The starting design is an antibody Fv modelled against a TusA family sulfurtransferase from Bacilli. All that is said here about binding, structures and outcomes alike, comes from computed predictions rather than measurements.

Target: MSVDKVLDVKGLACPMIVKTKKAMDELEPGQVLEIYATDKGAKNDLTAWAKSSGHELLKHEEENGVLKS

Starting design: VH: EVKLEESGGGLVQPGGSLKLSCAASGFTLSGYVTSWVRQTPDKRLELVAATYSIGGRPYYPDSVKGRFTISRDRAKNTLYLQMSSLKSEDTAMYYCTRSSFDLGGYFEYWGQGTLVTVSA VL: DIVMTQSQKFMSTSVGDRVTVTCKASQNVDDYLAWYQQKPGQSPKGLIYSATTRYSGVPDRFIGSGSGTDFTLTISNVQSGDLAEYFCQQIETDRPTFGAGTKLELK

Backbone model:
Amino acid sequence: MSVDKVLDVKGLACPMIVKTKKAMDELEPGQVLEIYATDKGAKNDLTAWAKSSGHELLKHEEENGVLKS
Amino acid sequence: EVKLEESGGGLVQPGGSLKLSCAASGFTLSGYVTSWVRQTPDKRLELVAATYSIGGRPYYPDSVKGRFTISRDRAKNTLYLQMSSLKSEDTAMYYCTRSSFDLGGYFEYWGQGTLVTVSA
Amino acid sequence: DIVMTQSQKFMSTSVGDRVTVTCKASQNVDDYLAWYQQKPGQSPKGLIYSATTRYSGVPDRFIGSGSGTDFTLTISNVQSGDLAEYFCQQIETDRPTFGAGTKLELK
Repeated sequence: MSVDKVLDVKGLACPMIVKTKKAMDELEPGQVLEIYATDKGAKNDLTAWAKSSGHELLKHEEENGVLKS
Repeated sequence: EVKLEESGGGLVQPGGSLKLSCAASGFTLSGYVTSWVRQTPDKRLELVAATYSIGGRPYYPDSVKGRFTISRDRAKNTLYLQMSSLKSEDTAMYYCTRSSFDLGGYFEYWGQGTLVTVSA
Repeated sequence: DIVMTQSQKFMSTSVGDRVTVTCKASQNVDDYLAWYQQKPGQSPKGLIYSATTRYSGVPDRFIGSGSGTDFTLTISNVQSGDLAEYFCQQIETDRPTFGAGTKLELK
């Protein structure tokens, strides 16, 4: 799977989803964002946000998530 | 209509405790970033507690960490701020705020505030 | 913490004028910046987020500009209802911080 953009938000909680939204807004439909996050609730937050915003969470491992626009 | 209504402020002595409430209507708290921002008498604004996640994980600045606790009651759709070990520098108008999850930290909606005065 | 500096505490203007409120961050905050308006006796109200984007219902005479460390709020065609205090805020980090405010007054 090719990744079109990488976002590093390790160490952040507050601005993580705000920064994820900005990064996704810069992508075209079908493009893929890889996110590095250390916040303990990141998987749940990204899952919920992707669903409500119409994006697809393709996978989430310990420190990285992959979203498709 | 989105509404945030703070209550529970008052006069308290140093070392005392106070619990603030913020009744929310027009939306469900659990879907939003919610926070407490205070404004001191000199008009300076400071975040004192926030929930930045779906699970409501709290954030506190060092100035209040260990003394203030943010919490929610889902059944009452109410946000709380439990304050303890109060100091004179905690005197302020306390505002409840809300923002959409992907604009968290941008305080979109503010209540009218509730005044806390800490004085001997 | 990121220090947000609003160098002018007071600014004088007249109805119909154009006024510019400035805000400087102590380090790069990209466009993670908001502006708030607080009228006398009222709570703050959001005007602008992401440095340049107006909230719904905010008149287009409120114009946010800047990125990085230097930001402005320009109010064109000032109305009497715009006489208020204006605060900037960064949200680039886990601790959002505010400027000390700029109060807009009539000449």

H: and L: mark heavy and light chain residues, numbered sequentially along each chain; target residues have no prefix. The best design so far is the template for each step.

In CDR-H2, H:Y52 rests on C14, H:I54 meets A48 and makes a backbone hydrogen bond to D45, and H:R57 forms salt bridges with D39 and D45. In CDR-H3, H:F101 lies against I17, D45 and W49, while H:D102 touches K21 and hydrogen-bonds to W49. The light chain covers V18, K19 and K22 with L:Y32, pairs L:D31 with K22 and L:E92 with K19, and hydrogen-bonds to the backbone of A13 and C14 through L:D94.

Step 1 combines H:S53N and H:G105Y, and the modelled interface improves. H:N53 rests against D45, which the serine only grazed, and H:Y105 reaches C14 where glycine made no lasting contact. H:Y52 gains A13 and a hydrogen bond to D39, while L:D94 loses its packing against L12 and C14. Added cover for the hydrophobic cysteine may help, though either change could be responsible. Both enter the template.

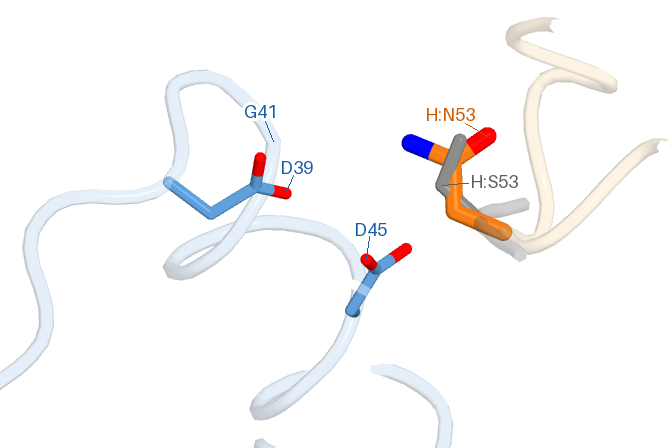
H:S53N near D39, G41 and D45, with the old side chain gray, the new one orange and target residues blue. Here and below, any dashes link polar atoms that lie close in one sampled model; the text counts only contacts that most of the models share.

Step 2 tries H:Y52N, and predicted affinity falls. The tyrosine spanned A13, C14 and D39, hydrogen-bonding to the aspartate; asparagine merely brushes D45. H:I54 gains N44 but loses its backbone bond to D45. A short amide apparently cannot replace a ring with a polar tip, so H:Y52 stays.

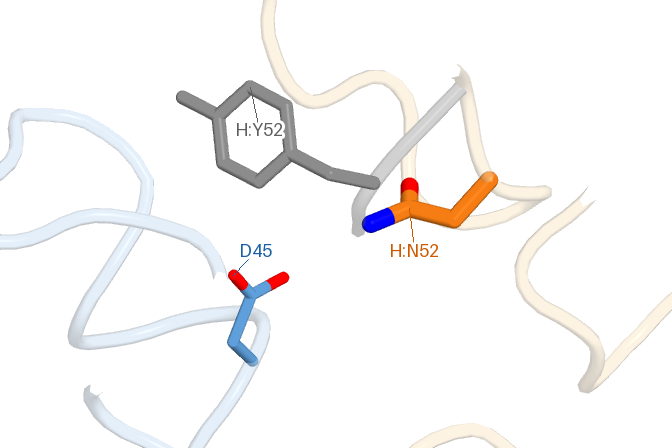
H:Y52N with D45, the old binder laid onto the new pose.

Step 3, H:N53G with H:L103A, is predicted to be advantageous. H:G53 gives up most of the contact with D45, and H:A103 skims V18 as the leucine did. Elsewhere, H:V33 gains C14, H:I54 gains N44 and H:R57 gains G41, while packing loosens between L:Y32 and V18 and between L:E92 and K19. Smaller residues may let the heavy chain loops settle closer. The pair is carried forward.

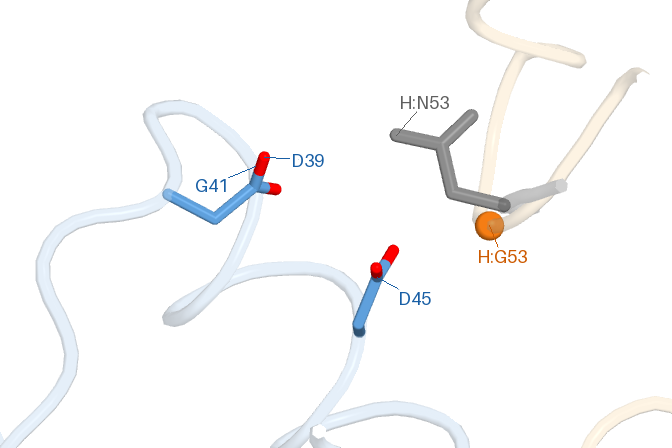
H:N53G beside D39, G41 and D45.

Step 4 pairs H:F101Y with H:Y105A and scores far below the template. The variant cannot be placed reliably, so its contacts are unknown. It adds a hydroxyl to the ring lying against I17, D45 and W49, and removes the ring that by now covers C14 and P15. Either could be costly, and both are dropped.

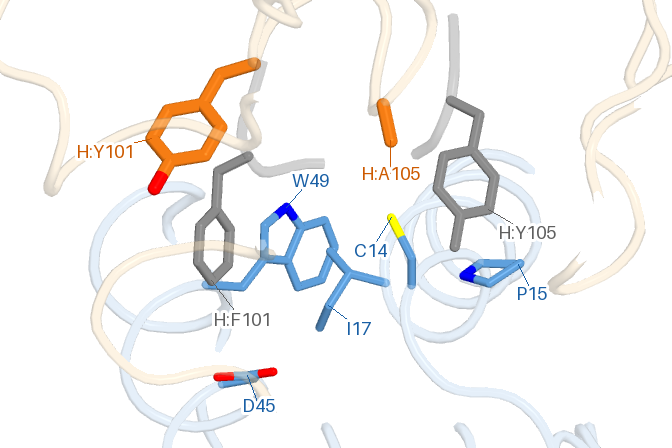
H:F101Y and H:Y105A laid onto the template's pose, with C14, P15, I17, D45 and W49.

With H:R57K and H:F101Q in step 5, the design is expected to be a much weaker binder. No dependable pose emerges. Lysine keeps the charge but lacks the broad guanidinium that bridged D39 and D45, and glutamine offers I17 and W49 a polar group in place of a ring. The template is unchanged.

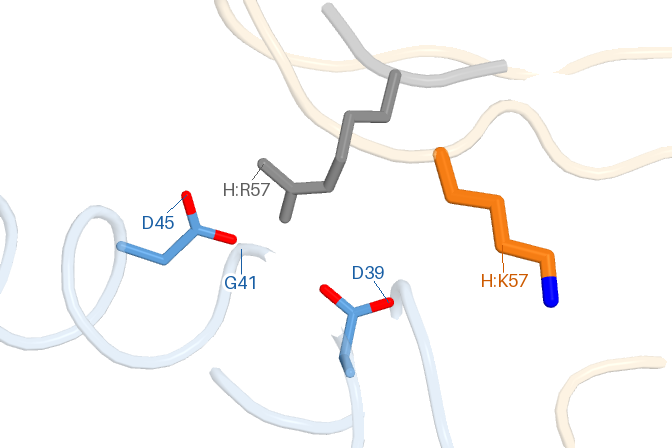
H:R57K laid onto the template's pose, near D39, G41 and D45.

Step 6 introduces H:I54M and H:D102P, and the modelled interface deteriorates sharply. Its geometry is uncertain. Methionine is more flexible than the branched isoleucine against N44 and A48, while proline constrains CDR-H3 and has no side-chain group to hydrogen-bond with W49. Neither is kept.

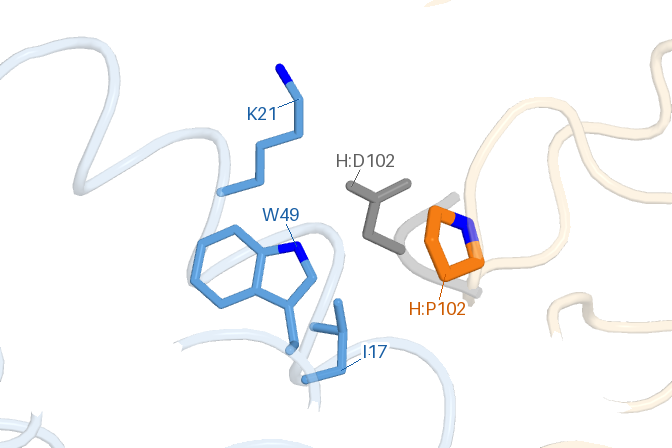
H:D102P with I17, K21 and W49.

In step 7, H:D102Y and H:Y106F are predicted to be very damaging. H:Y102 retains K21 and a hydrogen bond to W49, and adds I17. However, H:F101 loses D45 and W49, H:I54 loses N44, and H:F106 no longer holds the tyrosine's contact with V18. The new ring at H:102 may crowd its neighbour, and the negative charge near K21 is gone. The template stands.

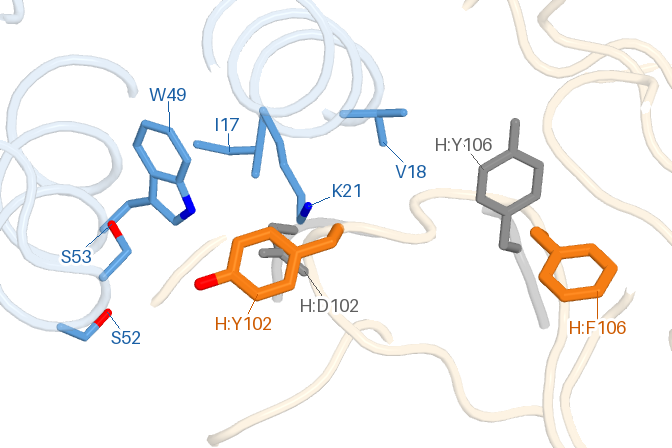
H:D102Y and H:Y106F with I17, V18, K21, W49, S52 and S53.

Step 8 makes H:G53D and L:D94T, and predicted affinity falls steeply. H:D53 finds no stable partner and brings negative charge close to D45. L:T94 only skims the G11 to P15 stretch, without the aspartate's bonds to the backbone. H:Y52 also loses A13, C14 and its hydrogen bond to D39. Charge repulsion and lost hydrogen bonds are both plausible causes, and the pair is discarded.

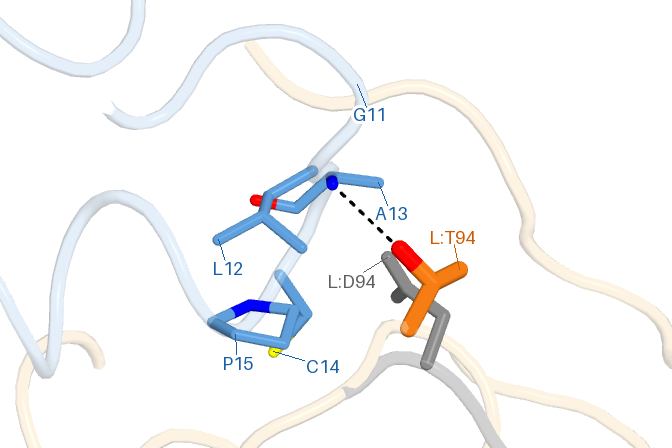
L:D94T alongside G11, L12, A13, C14 and P15.

Step 9, H:D102G with L:Y32M, scores well below the template, by a large margin. Glycine gives up the bond to W49 and hardly reaches K21. L:M32 keeps K19 and trades K22 for V18, while H:I54 loses N44 and H:Y106 loses V18. The hold on the target's lysines seems to loosen in both chains, and neither change is adopted.

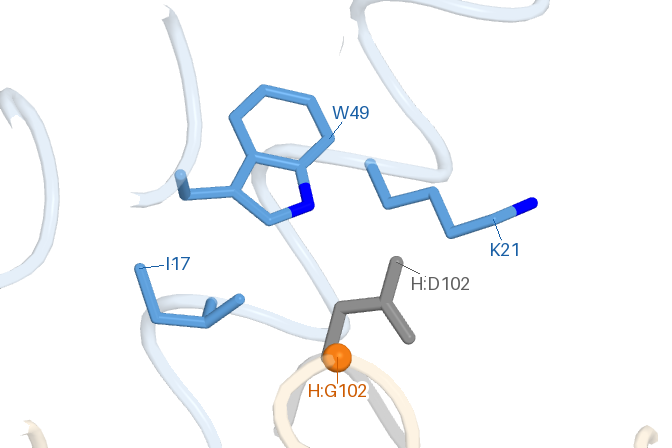
H:D102G near I17, K21 and W49.

Step 10 tests H:G104A, which is predicted to be tolerated, with no clear gain or loss. The methyl group fits against C14 and V18, which glycine scarcely reached, and L:E92 regains its packing with K19. These extra contacts bring no evident benefit, so the template keeps glycine.

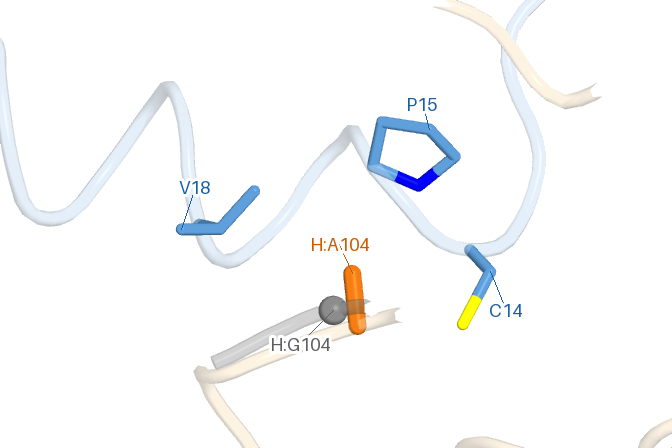
H:G104A with C14, P15 and V18.

Step 11 joins H:Y105D to L:Y32F, and the result is expected to be a far weaker binder. The model gives no trustworthy placement. Aspartate replaces the ring over C14 and P15 with a charge, a poor match for nonpolar surface, and phenylalanine removes a hydroxyl near K19 and K22. Both are set aside.

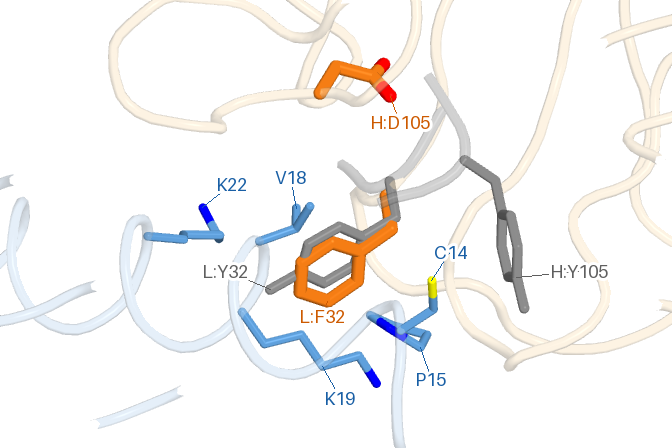
L:Y32F and H:Y105D with C14, P15, V18, K19 and K22.

For H:Y52R and H:G104S in step 12, the modelled interface deteriorates severely. There is no reliable pose to inspect. Arginine might in principle pair with D39, but it removes the ring against A13 and C14, while serine brings a hydroxyl toward C14 and V18. The template stays as it is.

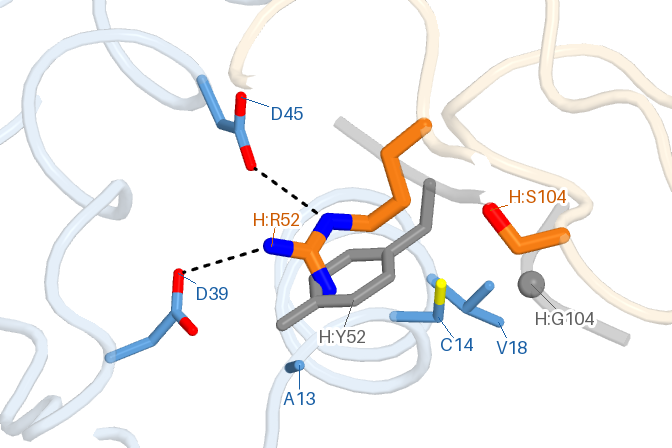
H:Y52R and H:G104S with A13, C14, V18, D39 and D45.

Step 13 applies H:R57N and L:Y32K, a pair predicted to be highly damaging. The binding mode is unresolved. Asparagine cannot form the salt bridges to D39 and D45, and lysine puts positive charge beside K19 and K22. Both probably worsen the charge match, and neither is retained.

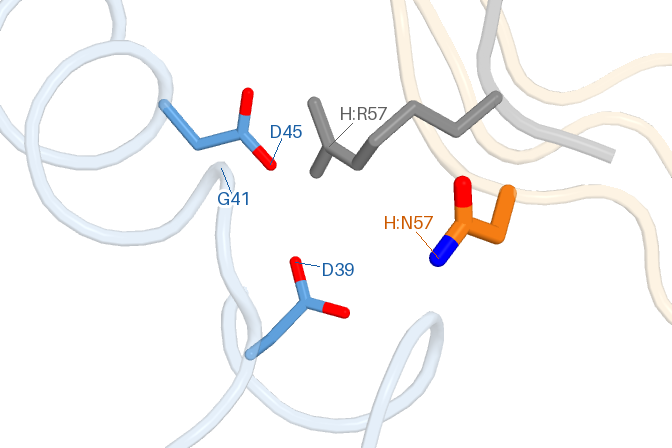
H:R57N laid onto the template's pose, near D39, G41 and D45.

Step 14 brings H:Y105N and L:Y32H, and the variant scores far below the template. Again no credible pose is found. Smaller polar residues replace the tyrosines over C14 and P15 and over K19 and K22, which may leave these surfaces poorly covered. Both tyrosines remain.

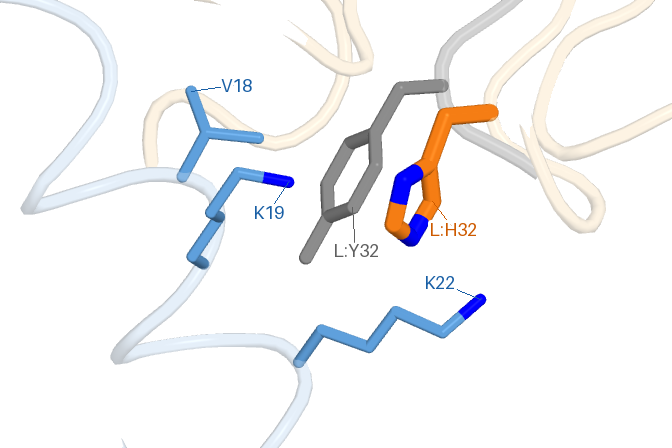
L:Y32H with V18, K19 and K22.

Step 15 makes L:D94N, and predicted affinity rises. Aspartate bonded to the backbone of A13 and C14 and touched P15; asparagine bonds to the backbone of G11 and A13 and lies against L12. L:E92 gains packing with K19, while H:Y105 loses P15 and H:Y106 loses V18. An amide can both donate and accept hydrogen bonds, which probably suits this backbone better than a carboxylate. The change is kept.

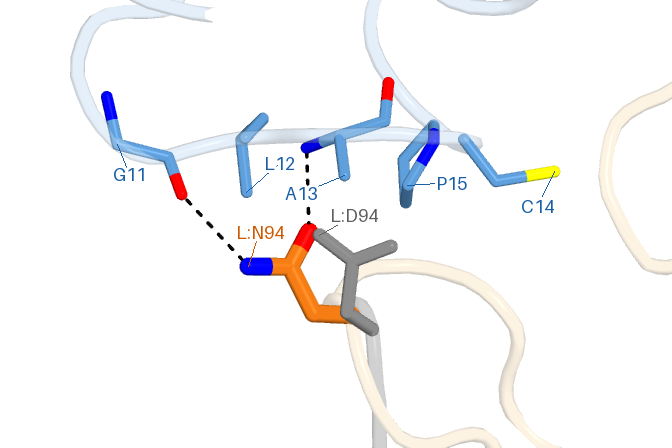
L:D94N alongside G11, L12, A13, C14 and P15.

The best design overall carries H:S53G, H:L103A, H:G105Y and L:D94N. It scores far above the starting design, and its interface is predicted with confidence.

Final design: VH: EVKLEESGGGLVQPGGSLKLSCAASGFTLSGYVTSWVRQTPDKRLELVAATYGIGGRPYYPDSVKGRFTISRDRAKNTLYLQMSSLKSEDTAMYYCTRSSFDAGYYFEYWGQGTLVTVSA VL: DIVMTQSQKFMSTSVGDRVTVTCKASQNVDDYLAWYQQKPGQSPKGLIYSATTRYSGVPDRFIGSGSGTDFTLTISNVQSGDLAEYFCQQIETNRPTFGAGTKLELK

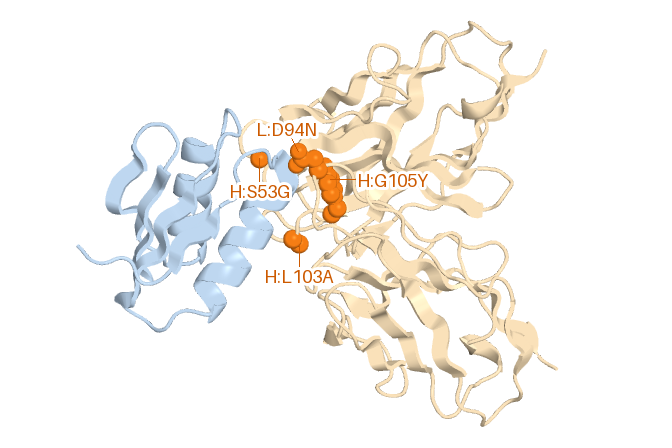
The whole final complex, with the target pale blue, the binder pale orange and side chains that differ from the start as orange spheres.

The predictions favor surrounding C14 with H:V33 and tyrosines at H:52 and H:105, with H:Y52 also bonding to D39 and an amide at L:94 engaging the nearby backbone. These two hydrogen-bonding positions have the clearest support, since each is changed alone; the other main contacts are changed only in pairs or left untested.

The acidic D39 and D45 appear to want arginine at H:57, with isoleucine at H:54 against N44 and A48. The I17 and W49 patch suits phenylalanine at H:101 beside aspartate at H:102. K19 and K22 are met by L:Y32 and the acids L:D31 and L:E92. Small residues suffice at H:53, H:103 and H:104. The models argue against stripping aromatic rings from this interface, placing like charges beside the target's aspartates or lysines, and giving up hydrogen bonds to the G11 to C14 backbone.